A nanobody against a methyltransferase DNA-binding domain

The surface this nanobody covers is made of helices and neighbouring loops, with aromatic, polar and charged side chains close together. It belongs to a methylated-DNA-[protein]-cysteine S-methyltransferase DNA binding domain-containing protein from candidate-phyla bacteria.

Target sequence: MPKLKDQVITIVSWIPRGTVVSYGQVALIAGMPRAARQVGWLLGHMAESVNVPWWRVINNSGRISIKNSDFTLLDQKVRLENEGIKVSNDCTLNIEKYRFRPNKSFYKRFQLPTTYITYLITRYQL

Starting nanobody: QVQLQESGGGLVQAGGSLRLSCAASGRTLDDLAVGWYRQAPGKEREFVATIITEDGYLRADSVKGRFTISRDNAKNTVYLQMNSLKPEDTAVYYCAAGEYLRPGLSFSDERAYDYWGQGTQVTVSS

In silico complex, binder last:
Amino acid sequence: MPKLKDQVITIVSWIPRGTVVSYGQVALIAGMPRAARQVGWLLGHMAESVNVPWWRVINNSGRISIKNSDFTLLDQKVRLENEGIKVSNDCTLNIEKYRFRPNKSFYKRFQLPTTYITYLITRYQL
Amino acid sequence: QVQLQESGGGLVQAGGSLRLSCAASGRTLDDLAVGWYRQAPGKEREFVATIITEDGYLRADSVKGRFTISRDNAKNTVYLQMNSLKPEDTAVYYCAAGEYLRPGLSFSDERAYDYWGQGTQVTVSS
Repeated sequence: MPKLKDQVITIVSWIPRGTVVSYGQVALIAGMPRAARQVGWLLGHMAESVNVPWWRVINNSGRISIKNSDFTLLDQKVRLENEGIKVSNDCTLNIEKYRFRPNKSFYKRFQLPTTYITYLITRYQL
Repeated sequence: QVQLQESGGGLVQAGGSLRLSCAASGRTLDDLAVGWYRQAPGKEREFVATIITEDGYLRADSVKGRFTISRDNAKNTVYLQMNSLKPEDTAVYYCAAGEYLRPGLSFSDERAYDYWGQGTQVTVSS
């Protein structure tokens, strides 16, 4: 079974420009629904040899929150704004406006069971 | 089917640079992970770098800071820019492409890649 780190790298790499996901959404796609905190930790502690669009992953409340010795909240805000996402001065955004809502073919790439894919699609249509 | 053709290898002095190219035909690379592996005489083939998307890629720790992987979708080509070359970088470099993450495999695992090029020789003299 691949480590959560490899799954996070893959899932986050595929988030399209101009969209966002929550840490919990990444954990669900990885098949580890309780791992949102671990996703946040991994994104904040990626080795310099790994480059992923970490700025596209935020709190489900719409608050940007990455903490990393190399990057600040302003760094995340600027990256999101360069992709056309409006981020308020208090470091929040309308997550439902910009949420990445993948189709079935995306989820099949992670070889998740069909019933679980149906659950994920239903959960994020809101 | 995908056919991969490496180019850009050659002889270079230590401290020098080379750019390897991996041109694909038969299929676009934009929905595949594309990696570089290398094999020195008498050694096992080792992971060098992989690119998933323009925003998502990783490198082996041994080449961090010296090698950069990139993709040009218009040319259906992946590049490996190799700077500050050392004699221990001498090897045959192989381009490989595959579907995303398969169950039980990571991007650094050769079994994740379905298509392989013939290889290009890189020789770094002291």

Nothing here is measured in a laboratory: every structure and every outcome is a computed prediction. Each candidate carries one or more swaps and is compared with the current lead, the best design so far. Residues are numbered sequentially along each chain, not by an antibody scheme, and swaps are always in the binder.

1. Our model suggests that I52N with Y100W greatly hinders recognition of the target. In the starting design, I52 in CDR2 rests against target S13 and W14, and Y100 in CDR3 also meets W14. The candidate has no reliable placement. A polar amide may suit the tryptophan face poorly, or the larger ring may crowd it.

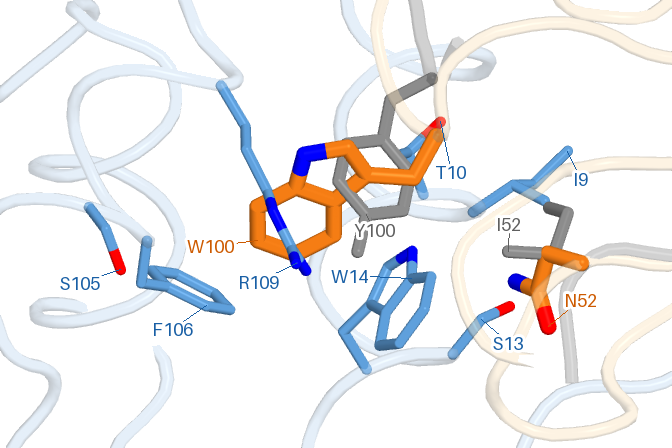
I52N and Y100W, overlaid on the earlier pose near target S13 and W14, with old side chains gray, new ones orange and target residues blue. Only one of the repeated predictions is pictured each time, with dashes for its possible hydrogen bonds; the text follows the consensus of the predictions, so the two can differ.

2. Given T53S and G56Y in CDR2, predicted binding drops sharply. The binder's T53 hydrogen-bonds to the backbone of target S13, while G56 grazes target S13, N51 and V52. The candidate finds no dependable pose. Serine keeps the hydroxyl, so a bulky ring replacing glycine is the likelier cause, though neither swap is isolated.

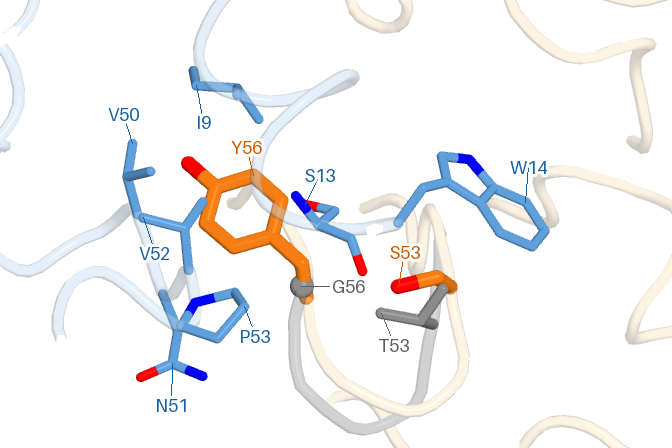
G56Y and T53S, overlaid on the earlier pose near target S13, W14, N51 and V52.

3. Against the current lead, the I52S, G56F and R102Q candidate is predicted to bind far more weakly. It removes the hydrophobic side chain lying on target W14, puts a ring at position 56, and neutralizes a CDR3 arginine that only brushes target Q111. With its pose uncertain, the loss cannot be divided among them.

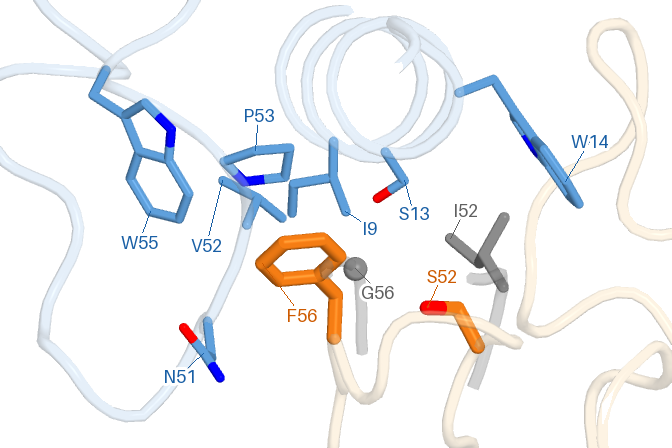
G56F and I52S beside target S13, W14, N51 and P53.

4. Modelled engagement by the I52T, R59Y and L101Y candidate wanes severely. In the lead, R59 of CDR2 holds target S49 through its backbone, and L101 of CDR3 skims target Q7, T10 and R109. No trustworthy pose emerges. Tyrosine could in principle keep backbone bonds, so poorer packing at position 52 is a plausible, unproven cause.

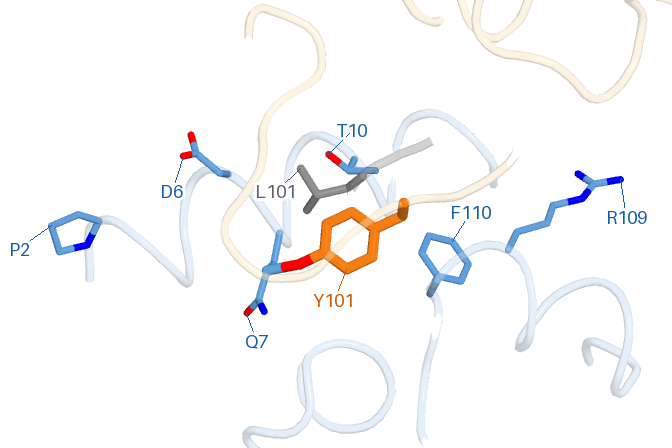
L101Y among target Q7, T10, R109 and F110.

5. Our model suggests that D55Y, Y100D and S106H together strongly hinder recognition. D55 in CDR2 forms a salt bridge with target R56, Y100 lies against target W14, and S106 in CDR3 scarcely reaches target D6. The candidate cannot be placed with confidence, perhaps because it gives up a charge pair and an aromatic contact at once.

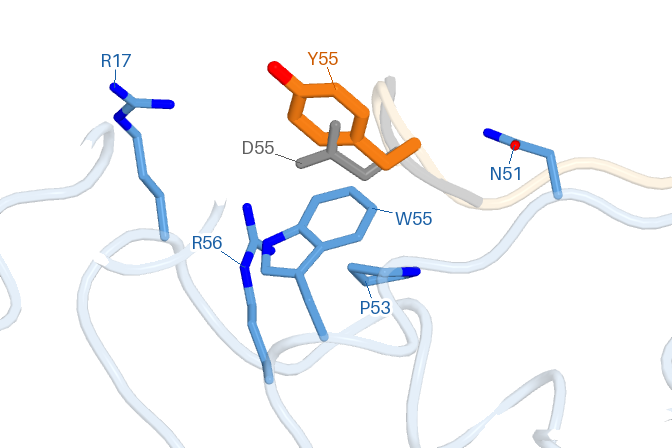
D55Y near target R17, N51, P53 and R56.

6. With Y57A and F107Y, predicted binding falls steeply. Y57 in CDR2 meets target N51 through both packing and a backbone hydrogen bond, and F107 in CDR3 leans on target T10. Alanine removes one ring, while tyrosine adds a hydroxyl to the other. Either could disturb the fit, and the pose is too uncertain to say which.

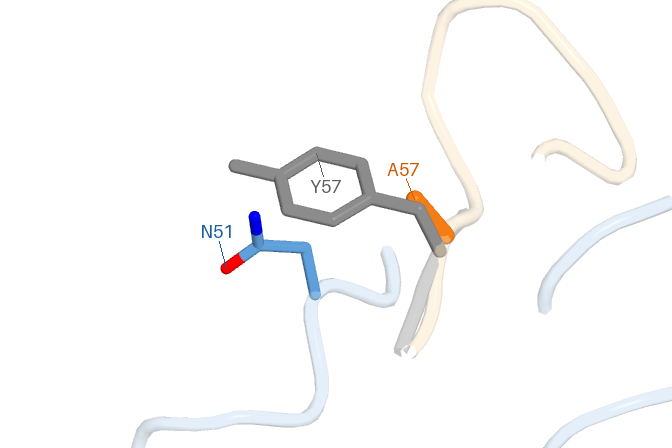
Y57A beside target N51.

7. The L101Y candidate and the current lead are predicted to bind about equally. Where leucine makes only glancing contact, tyrosine settles against target R109, F110 and Q111. More contact evidently need not mean a better design, and the starting sequence remains the lead.

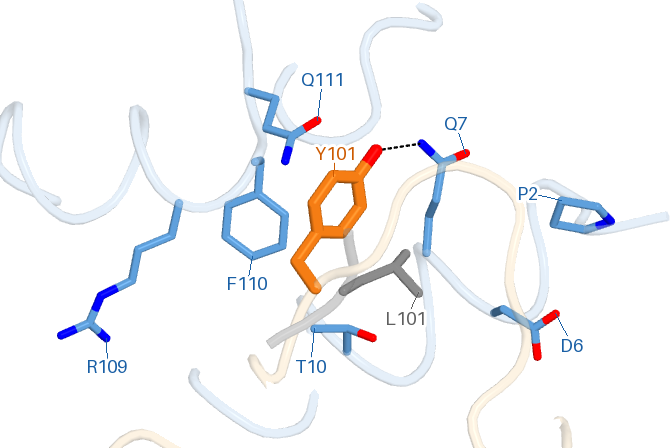
L101Y near target T10, R109, F110 and Q111.

8. Modelled engagement by the D31Y and F107L candidate intensifies. In CDR1, an aspartate that hardly reaches target W14 and R109 becomes a tyrosine lying against both, and an aromatic ring generally suits indole and guanidinium groups. Meanwhile, L107 loosens the contact with target T10. The new packing may outweigh that loss. Both swaps are carried forward.

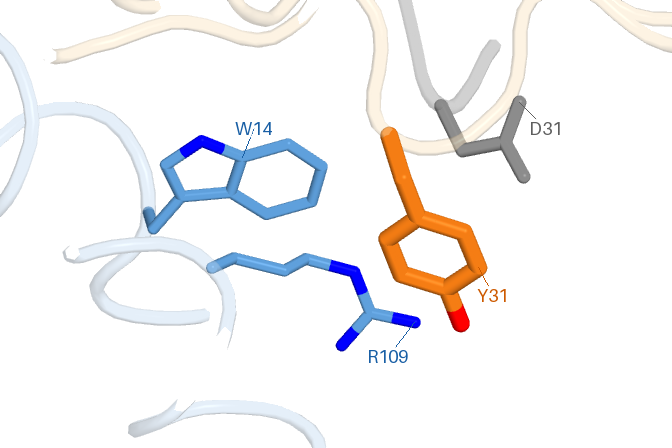
D31Y beside target W14 and R109.

9. Our model suggests that D55W greatly hinders recognition. In the current lead, this aspartate forms salt bridges with target R17 and R56. Tryptophan keeps the backbone bond to target N51 and the contact with P53, and adds a backbone bond to target V52 and packing against the target's own W55. Both salt bridges vanish, however, which suggests that charge matters more here than added surface.

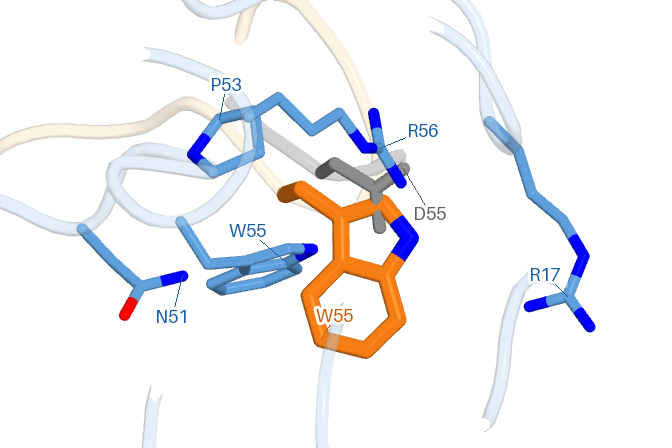
D55W among target R17, N51, P53, W55 and R56.

10. Given G56H alone, predicted binding drops sharply. The glycine lightly touches target S13 and N51, and with histidine there is no reliable pose. A large side chain probably has no room, or the loop needs a backbone shape that favors glycine. Either reading fits the tyrosine and phenylalanine of candidates 2 and 3.

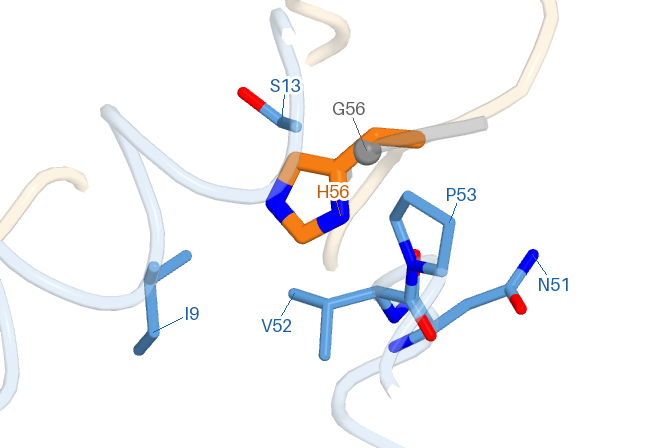
G56H near target S13, N51, V52 and P53.

11. Against the current lead, the T53S, G98N and L101Y candidate is predicted to bind more tightly. S53 keeps the hydrogen bond to the target S13 backbone but gives up packing on W14, and N98 in CDR3 has no consistent target contact. Y101 retains leucine's contacts with target T10 and F110, leaves Q7 and Q111, and gains packing and hydrogen bonds with W14 and R109. Since L101Y was neutral in candidate 7, any benefit from it presumably depends on the other changes. All three swaps enter the lead.

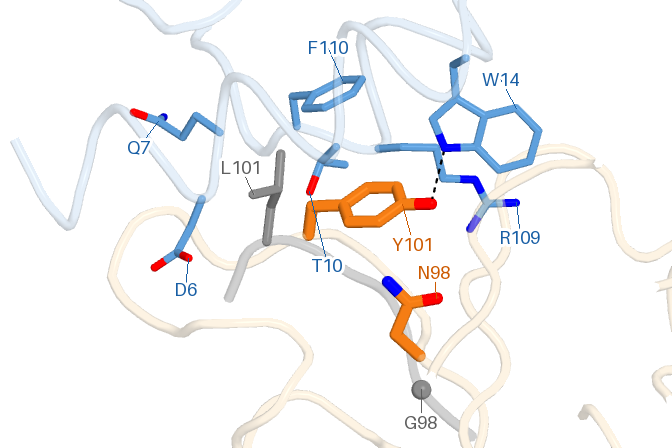
L101Y and G98N, with target T10, W14, R109 and F110.

12. Modelled engagement by the L107F candidate strengthens. Leucine scarcely reaches target T10, whereas the restored phenylalanine rests on it, and the binder's L58 gains contact with target I9. The larger side chain appears to fill this spot better, which suggests that D31Y supplied the gain in candidate 8. This candidate becomes the lead.

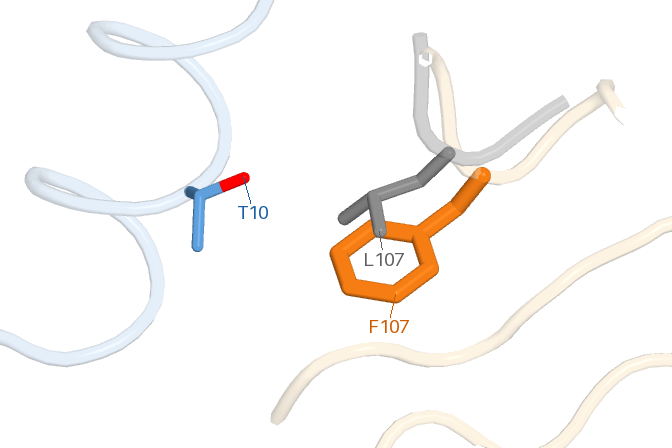
L107F beside target T10.

13. Our model suggests that L105K strongly hinders recognition. Both side chains at this CDR3 position only graze target D6, so the local contacts do not explain the loss. The effect may be indirect: the binder's Y101 shifts off target W14 toward D6 and Q7, while its P103 loses target F110 and its L58 loses target I9.

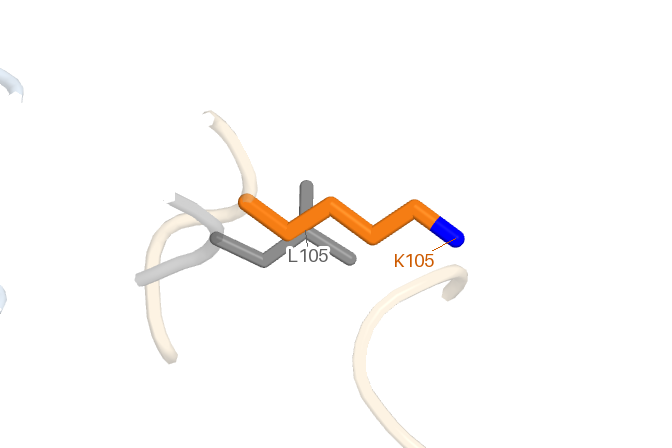
L105K, with no target residue close enough to be drawn.

14. With Y31A, S53R and Y57K, predicted binding falls steeply. Alanine gives up the ring's packing against target W14, F106 and R109. R53 reaches target W14, but loses the hydrogen bond to S13 and brings positive charge near R109. K57 keeps only the backbone bond to target N51. A new salt bridge from the binder's D30 to target R109 apparently cannot offset these combined losses.

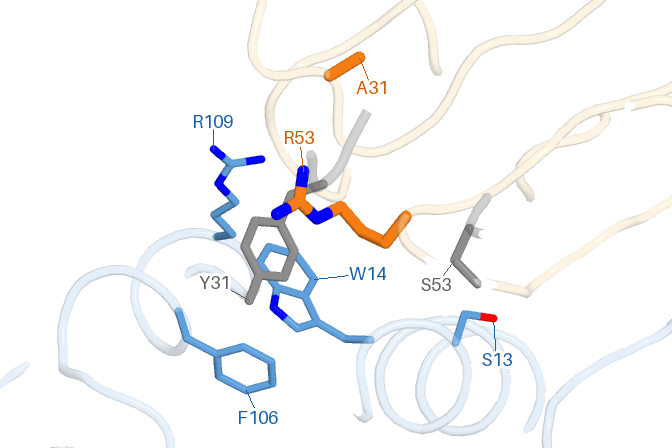
S53R and Y31A near target S13, W14, F106 and R109.

15. Against the current lead, the S53G candidate is predicted to bind far more weakly. Glycine has no hydroxyl to offer the target S13 backbone, and the binder's Y31 also slips off target W14 and F106. Although the binder's E54 gains a backbone bond to S13, the hydroxyl shared by serine and threonine seems important for seating this region.

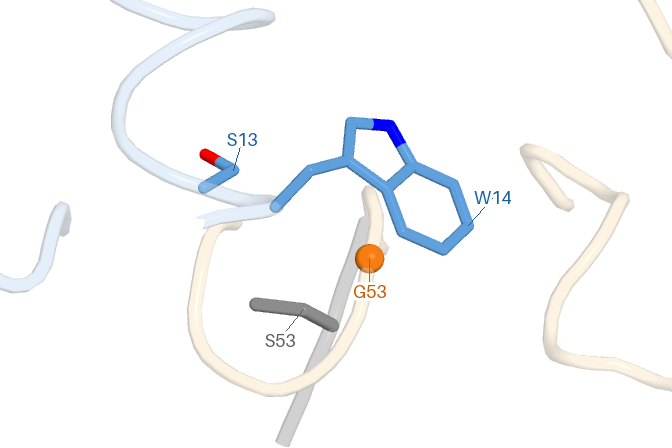
S53G beside target S13 and W14.

16. Modelled engagement by the G56H and Y101S candidate wanes severely. Serine removes the ring lying against target T10, W14 and F110, and histidine adds bulk near target S13 and N51. No dependable pose results. G56H was damaging alone, so the separate cost of Y101S is unknown.

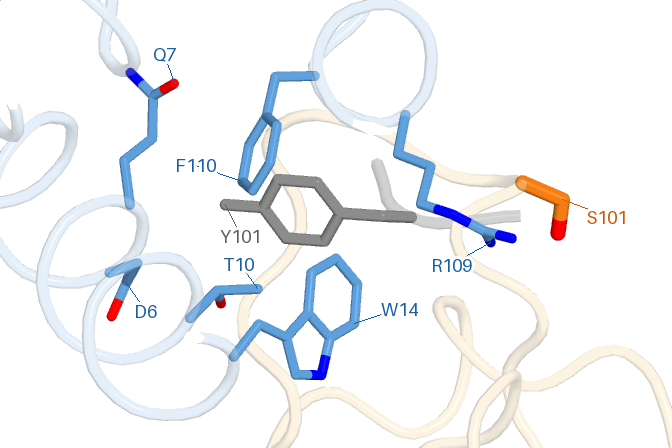
Y101S, overlaid on the earlier pose near target T10, W14, R109 and F110.

The best design overall is candidate 12, which has a confidently modelled interface and is predicted to bind far better than the start. It carries D31Y, T53S, G98N and L101Y, with the original F107 restored.

Final nanobody: QVQLQESGGGLVQAGGSLRLSCAASGRTLDYLAVGWYRQAPGKEREFVATIISEDGYLRADSVKGRFTISRDNAKNTVYLQMNSLKPEDTAVYYCAANEYYRPGLSFSDERAYDYWGQGTQVTVSS

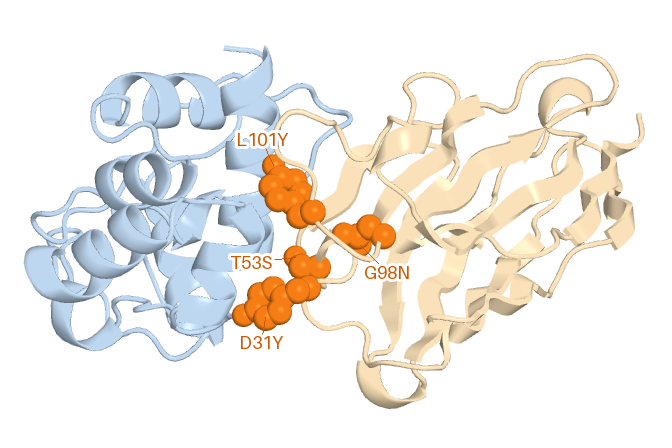
The whole final complex, with the target pale blue, the binder pale orange and the side chains that differ from the start as orange spheres.

The predictions favor a binder that surrounds target W14 and its helical neighbours with aromatic and hydrophobic side chains. In the best design these are tyrosines at 31 and 101 and isoleucine at 52, although the evidence favoring them comes from combined swaps. Phenylalanine is preferred over leucine at 107, against target T10, and position 53 is best served by a small hydroxyl side chain that bonds to the target S13 backbone.

Along the target loop from E48 to P53, the models favor a close-lying CDR2, with glycine at 56 and backbone hydrogen bonds from Y57 and R59 to target N51 and S49. Charge pairs flank this stretch: the binder's D55 meets target R17 and R56, and its framework K64 meets target E48.

The predictions argue against bulk at 56, trading the charge at 55 for a ring, removing the hydroxyl at 53, and placing lysine at 105. Less certainly, they also disfavor polar replacements at 52 and loss of the ring at 57.